Interviewer: What is the target, and where does the binder sit on it?

Designer: It is a bacterial protein annotated as proteinase inhibitor I4 serpin, possibly a single domain of it. A 66-residue minibinder lies along an exposed strand and covers a neighbouring patch of strand and loop. All the structures and effects we discuss come from computation, not measurement.

Interviewer: The target sequence is: MKKECVAAILWLLLVGSTGQAADDLQAFPPAGAGMVRFVLPLPEQDDESAFKLELIVGKTVRIDAQNNYFFGGKIEEEVVHDLGTTLYRVSTIGPMAGTIMAVDANTPKVDRFITLGGGPYFIRYNSRLPVVIYVPEGASVRYRLWSAGPEIQVVGEG

The starting binder is: MTYKEFKEMLRRNGIYINPEKEVEFTKDGDSYFITFFDIDGQEWEVIVDKKSFEEIKRTYEEEEQQ

Folding the sequences together gives this model.
């Protein structure tokens, strides 16, 4: 119930502003075959330079909880010429690499969100334009907000 | 994907194949595995598609001859 209510509320908010958002998005290309476009609008913040946005791309895999895994692949930037801004693309999700720790055959597998290696991938926080990212079908996009601590400190001479 | 490209993908993740150990290529049913030790002694396994497996293996064998 809670997750369906949250999804419905988010969907209604998008519908309520669709005229503005749809017009802004017209300059971004549609997703090509085998690709999905994700859109993240950013709320306005006081002093946006104090923030970074981490983009996280991955796939949920049913696998052991004991080993470390990552996918090959990378997030790349492309210029949207008409807007003077960028879009983001992961053209392929590459091979999955993992450690080899012995796992008992009776140990249950779990759903894990396995991400691209080589991270983290940071972008500037800019609420004037949405973050638009294209990934292969089956992958999904998550994000994390990073903020600077309040104090700038002095390093002593050594 | 060539073996050189495979090594570069691993390097971007802080993983360096141990040059004094063999890289192993194994298939199990429809799955293709590349297994190696890194320079810290950690063993890794990479699951690849058939096309990548064959190309990495071929180019690895070429590099080993040099």
């Amino acid at each position: 119930m809670k997750k369906e209510c949250v999804a419905a509320i988010l969907w209604l908010l998008l519908v309520g502003s669709t005229g503005q958002a749809a017009d802004d998005l017209q300059a971004f290309p549609p997703a090509g075959a085998g690709m999905v476009r994700f859109v993240l609008p950013l709320p306005e913040q006081d002093d946006e330079s104090a923030f970074k946005l981490e983009l996280i791309v991955g796939k949920t895999v049913r696998i052991d909880a004991q080993n470390n895994y990552f996918f090959g692949g990378k997030i790349e930037e492309e210029v949207v010429h008409d807007l003077g801004t960028t879009l983001y693309r992961v053209s392929t999700i590459g091979p999955m690499a993992g450690t080899i720790m012995a796992v008992d055959a009776n140990t249950p597998k779990v759903d894990r969100f396995i991400t691209l290696g080589g991270g983290p991938y940071f972008i500037r926080y800019n609420s004037r334009l949405p973050v638009v990212i294209y990934v292969p079908e089956g992958a999904s996009v998550r994000y994390r907000l990073w903020s600077a601590g309040p104090e700038i400190q002095v390093v002593g001479e050594g | 994907m060539t073996y050189k490209e495979f090594k570069e993908m691993l390097r971007r993740n802080g993983i360096y194949i141990n040059p004094e150990k063999e890289v192993e290529f194994t298939k199990d049913g429809d799955s293709y595995f590349i297994t190696f030790f890194d320079i810290d002694g950690q063993e890794w396994e990479v699951i690849v598609d058939k096309k990548s497996f064959e190309e990495i293996k071929r180019t690895y064998e070429e590099e080993e001859q040099q």

How do they meet?

Designer: In the binder's third strand, Glu43, Glu45 and Ile47 form backbone hydrogen bonds with target Ile100, Gly98 and Met96. The binder's first helix rests against target Phe70, Gly72, Pro95 and the loop at Gly117 and Gly118. Each variant is made from, and compared with, the best design so far, which we call the template.

Interviewer: Does V46I hurt binding?

Designer: Yes, it is predicted to hurt. Binder Val46, in the third strand, rests against target Pro95 and Ala97. With isoleucine, the binder cannot be placed reliably on the target. The side chain is only one carbon larger, which suggests there is little spare room.

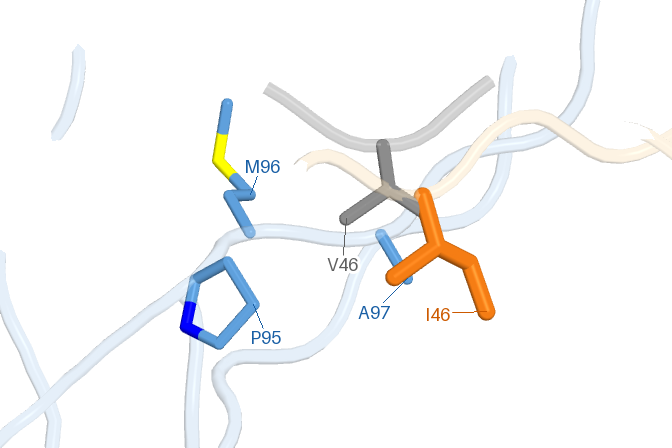
V46I beside target Pro95, Met96 and Ala97, with the old side chain gray, the new one orange and the target's residues blue. These views use one predicted model apiece and draw its polar contacts as dashes; the text counts only contacts that most of the models share.

Interviewer: Should R12T/V46I bind worse than the template?

Designer: Yes, the prediction is worse. Binder Arg12, in the first helix, only grazes target Gly118, while Val46 fits against Pro95 and Ala97. Again no dependable complex emerges. V46I is unfavorable alone, and adding threonine at 12 does not rescue it.

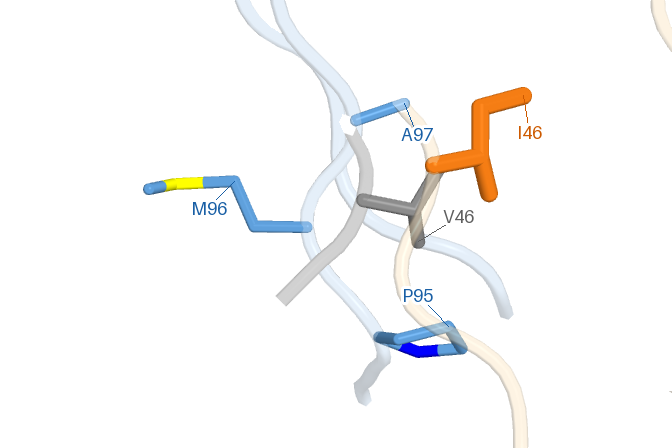
V46I with target Pro95, Met96 and Ala97.

Interviewer: Suppose I only keep variants that improve binding. Does E45A qualify?

Designer: It doesn't; predicted binding is flat. In the third strand, alanine keeps both the backbone hydrogen bond to target Gly98 and the contact with Ile100. That bond needs no side chain, so the glutamate's charge appears dispensable.

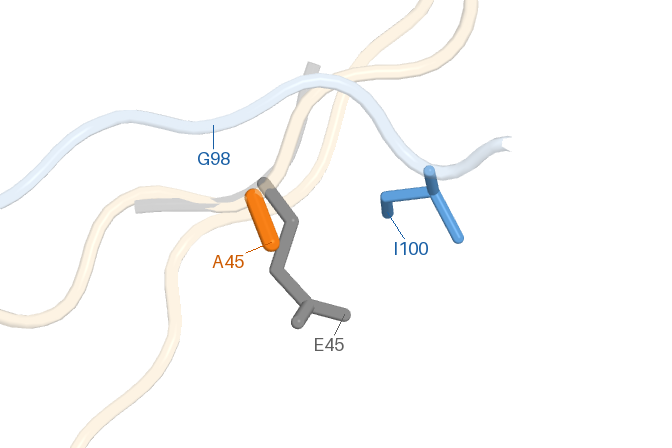
E45A with target Gly98 and Ile100.

Interviewer: Does W44Q make the binder stick better?

Designer: No, modelled binding gets worse. Binder Trp44 reaches from the third strand across target Phe70, Gly98 and Thr99, and with glutamine the bound arrangement becomes uncertain. A broad aromatic ring can cover both a phenylalanine and the backbone exposed at a glycine, which a smaller, polar side chain probably cannot.

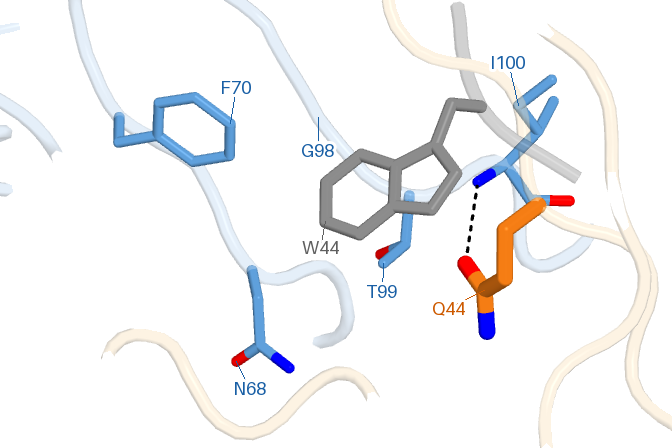
W44Q among target Asn68, Phe70, Gly98, Thr99 and Ile100.

Interviewer: Would you call I47T a stronger or weaker binder?

Designer: Stronger, by prediction, so it becomes the template. At the end of the binder's third strand, isoleucine and threonine make the same backbone hydrogen bond with target Met96. Threonine keeps the branched shape that suits a strand, but the contacts do not explain the gain.

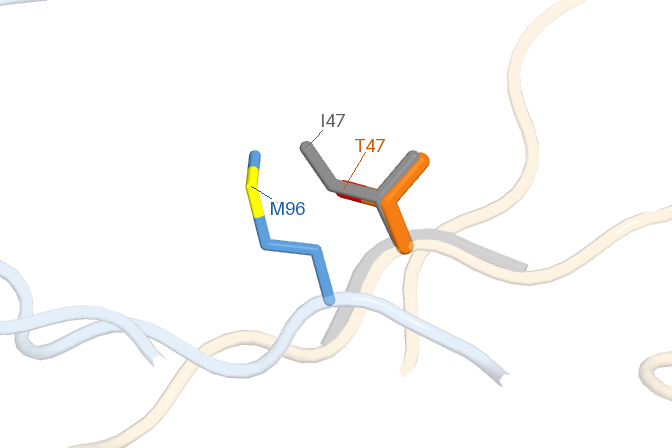
I47T beside target Met96.

Interviewer: Is P19K/I39T expected to enhance or reduce affinity?

Designer: It is expected to enhance it, and both changes join the template. They lie in binder loops, with no persistent target contact before or after. Both make the binder more polar and might alter how its loops settle, but that is conjecture, and neither can be credited separately.

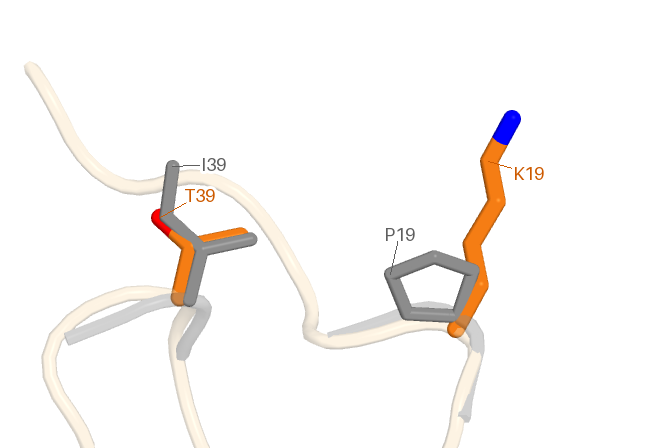
P19K/I39T on the binder, with no target residue near enough to be drawn.

Interviewer: Does E45G/T59K hurt binding?

Designer: No, it is predicted to help, and both changes carry forward. Binder Gly45 keeps the strand's hydrogen bond to target Gly98 but gives up the contact with Ile100. Binder Thr35, in the second strand, now meets Ile100, perhaps using the vacated space. Position 59, in the second helix, has no lasting target contact as either residue. Since the changes arrive together, the gain could come from either.

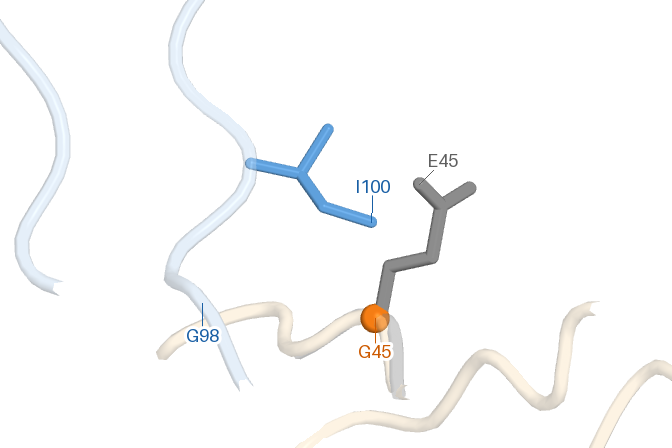
E45G with target Gly98 and Ile100.

Interviewer: Should T47E bind worse than the template?

Designer: No, it is computed to bind about the same, so Thr47 stays. Glutamate preserves the backbone hydrogen bond to target Met96, and this end of the binder's strand seems to tolerate a negative charge.

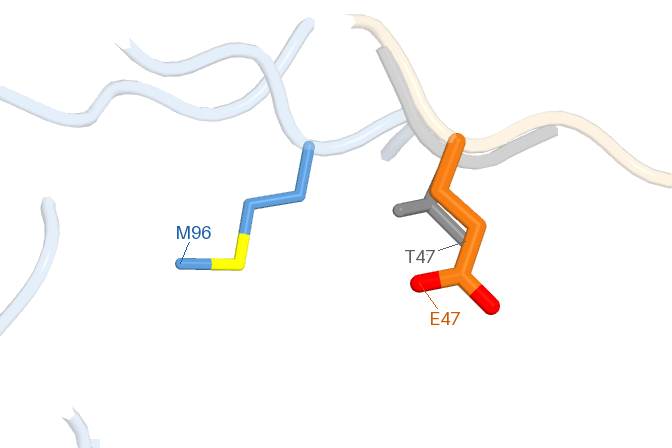
T47E beside target Met96.

Interviewer: Does N13I/I15Y qualify as an improvement?

Designer: It doesn't; predicted binding falls sharply. Binder Asn13, in the first helix, touches target Phe70 and Gly117 and hydrogen-bonds to the backbone of Gly118. Isoleucine has no polar group in its side chain and keeps only Phe70. In the following loop, binder Ile15 also touches Phe70, whereas tyrosine finds no stable contact.

The effects spread. Binder Met9 trades target Gly72 for Ala97, and binder Arg12 settles against Gly117 and Gly118. Binder Thr35 loses target Ile100, and Thr47 loses its bond to Met96. This suggests the whole binder shifts, though neither change can be blamed alone.

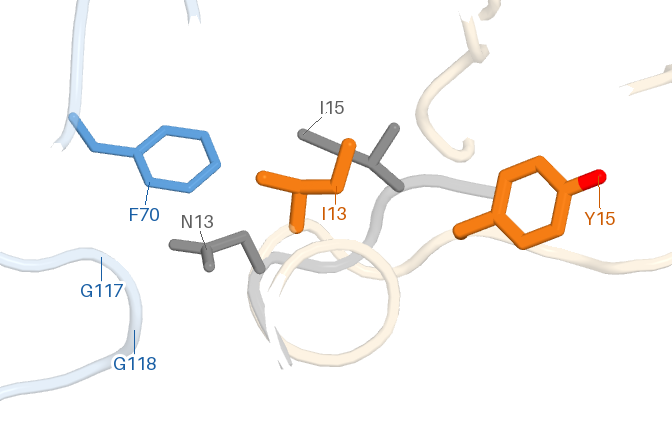
N13I/I15Y near target Phe70, Gly117 and Gly118.

Interviewer: Does R12V/T47M make it stick better?

Designer: No, modelled binding stays roughly where it is. Binder Arg12 brushes target Gly73, Lys74, Gly117 and Gly118, while valine brushes only Gly118, so those glancing contacts seem to matter little. Binder Met47 keeps the backbone bond to target Met96. With a hydrophobic residue tolerated here, polarity alone is unlikely to explain threonine's advantage over isoleucine.

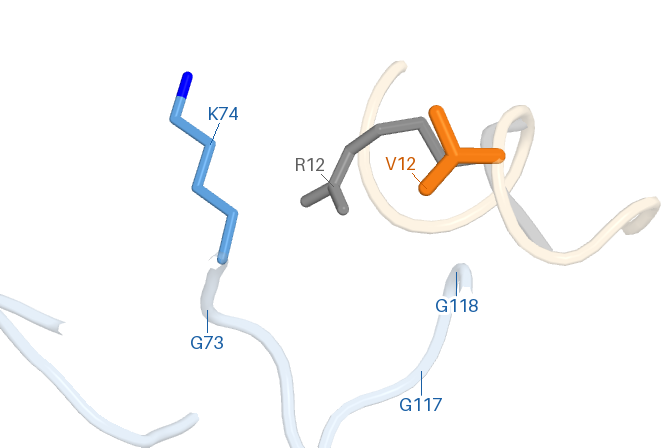
R12V near target Gly73, Lys74, Gly117 and Gly118.

Interviewer: Would E43D/V48L be stronger or weaker?

Designer: Neither; the prediction is comparable to the template. In the third strand, binder Asp43 still touches target Ile100 but lacks the backbone hydrogen bond that Glu43 makes. Just past the strand, Leu48 rests on target Pro95 as valine does. The pairing can apparently loosen at one end, unless leucine is offsetting a loss.

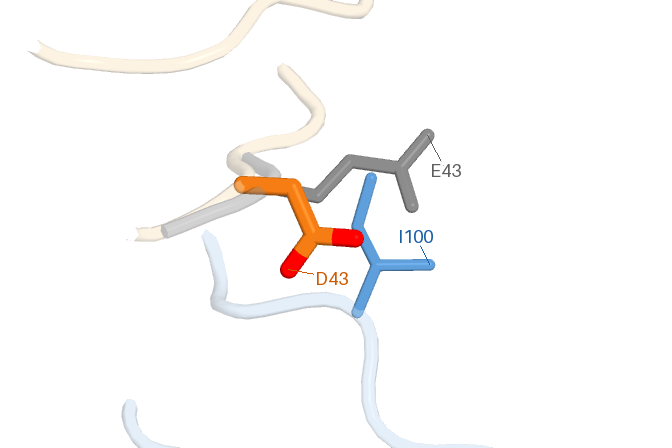
E43D beside target Ile100.

Interviewer: Is R12K/V46S expected to enhance or reduce affinity?

Designer: It is expected to reduce it greatly. Of arginine's light contacts, binder Lys12 keeps only target Gly118. Binder Ser46 retains target Ala97 and gains a hydrogen bond to the backbone of Met96, but loses Pro95, while binder Trp44 loses Ala97. Since position 12 tolerates valine in another variant, serine is the likelier cause. The new hydrogen bond seems a poor exchange for a close nonpolar fit.

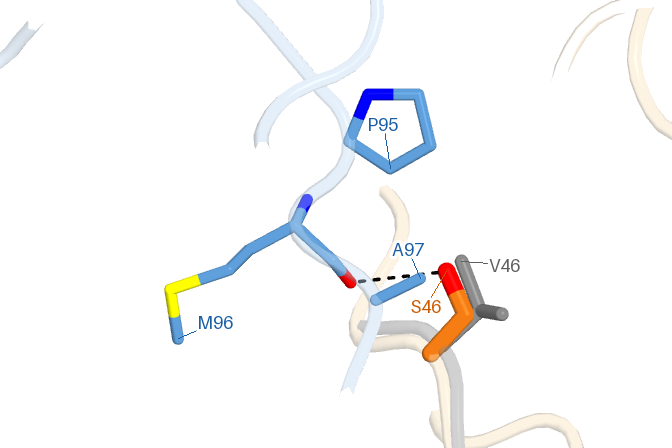
V46S with target Pro95, Met96 and Ala97.

Interviewer: Does M9V/N13V hurt binding?

Designer: Yes, severely, according to the prediction. From the binder's first helix, Met9 spans target Phe70, Gly72 and Pro95, while Asn13 touches Phe70 and Gly117 and bonds to Gly118. The variant has no trustworthy placement on the target. Valine lacks methionine's reach and asparagine's amide, and is less suited to a helix than methionine. Any of these could contribute.

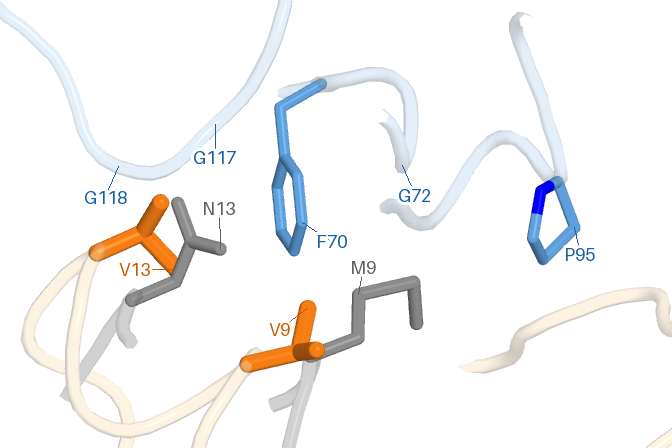
M9V/N13V with target Phe70, Gly72, Pro95, Gly117 and Gly118.

Interviewer: Should I15L/E43V bind worse than the template?

Designer: No, it is expected to bind about the same. In the binder's loop, Leu15 takes over isoleucine's contact with target Phe70. In the strand, Val43 keeps both the backbone bond and the packing with target Ile100. Position 43 does not appear to need a charge.

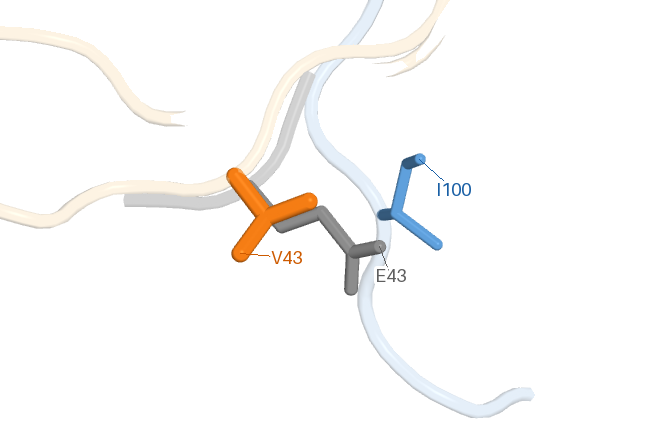
E43V beside target Ile100.

Interviewer: If I only want improvements, does G45V qualify?

Designer: It doesn't; computed binding is level. Binder Val45 keeps the backbone bond to target Gly98 and adds contact with Ile100, while binder Thr35 loses its own. The two positions seem able to substitute for each other in covering Ile100, so glycine is probably not essential.

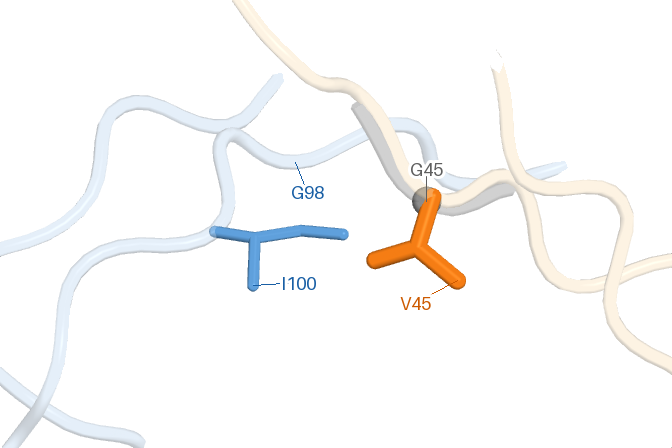
G45V with target Gly98 and Ile100.

Interviewer: Does R12Y/N13D make it stick better?

Designer: No, predicted binding worsens. Where arginine only skims the target, binder Tyr12 lies against target Lys74 and hydrogen-bonds to it. Next along the helix, Asp13 keeps target Phe70 and the bond to Gly118 but loses Gly117. Placing a charge beside a phenylalanine may be costly, although the two changes are not separated. Added contacts do not guarantee a better prediction.

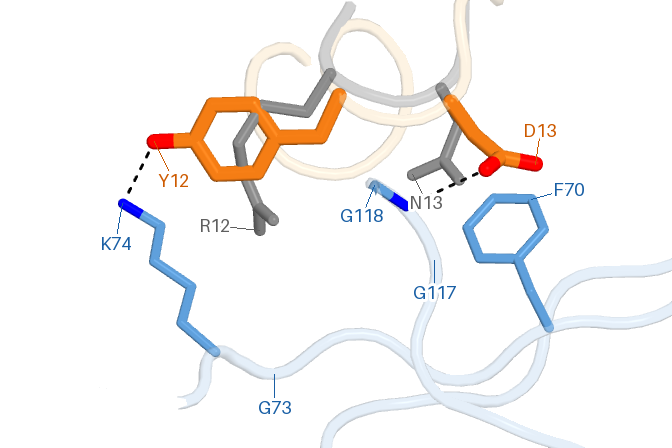
R12Y/N13D near target Phe70, Gly73, Lys74, Gly117 and Gly118.

Interviewer: Would V46P give a stronger or weaker binder?

Designer: Much weaker, as modelled. Binder Pro46 keeps target Pro95 but loses Ala97. Binder Trp44 also loses Ala97, and Val48 loses Pro95, while binder Phe6 comes into contact with both target residues. Proline restricts the backbone and has no amide hydrogen, so it probably distorts the third strand and displaces its neighbours.

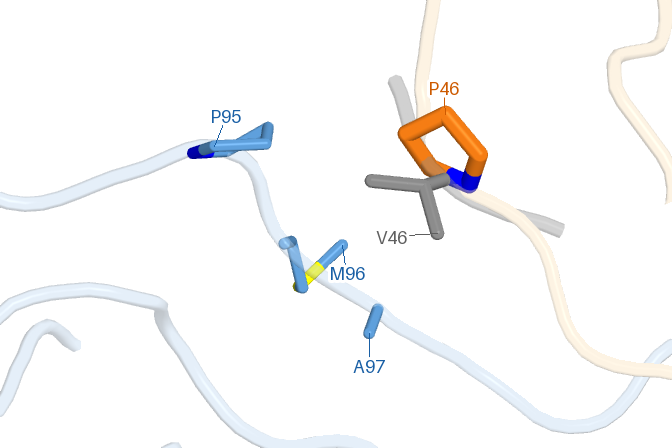
V46P with target Pro95, Met96 and Ala97.

Interviewer: Which design is best overall?

Designer: The one carrying P19K/I39T/E45G/I47T/T59K. It is predicted to bind far better than the start, with a confidently modelled interface. It retains the strand pairing, and its added contacts include binder Thr35 on target Ile100 and binder Met1 on target Pro95.

Its sequence is: MTYKEFKEMLRRNGIYINKEKEVEFTKDGDSYFITFFDTDGQEWGVTVDKKSFEEIKRKYEEEEQQ

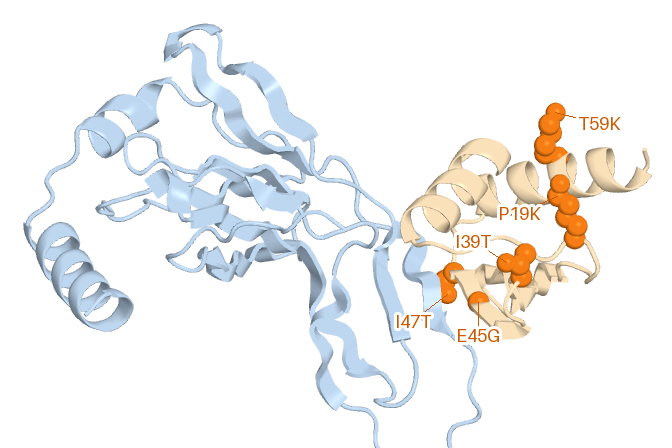
The final complex, with the target pale blue, the binder pale orange and the side chains that differ from the start as orange spheres.

Interviewer: What does this target want from a binder?

Designer: The predictions favor a strand paired with the backbone of target Met96, Gly98 and Ile100. That strand should carry a broad aromatic side chain, Trp44, over target Phe70 and Ala97 to Thr99, and a compact nonpolar one, Val46, against Pro95 and Ala97. Around target Phe70, they favor the binder's long, hydrophobic Met9, an aliphatic residue at 15, and the neutral amide of Asn13 bonding to target Gly118, though that evidence comes from paired changes.

Binder positions 43, 45 and 47 accept varied side chains, with threonine preferred to isoleucine at 47. Changes away from the interface also accompany predicted gains. The designs that fare best avoid glutamine at 44, a larger, polar or proline residue at 46, and combinations that replace Asn13, especially while shortening Met9 or putting tyrosine at 15.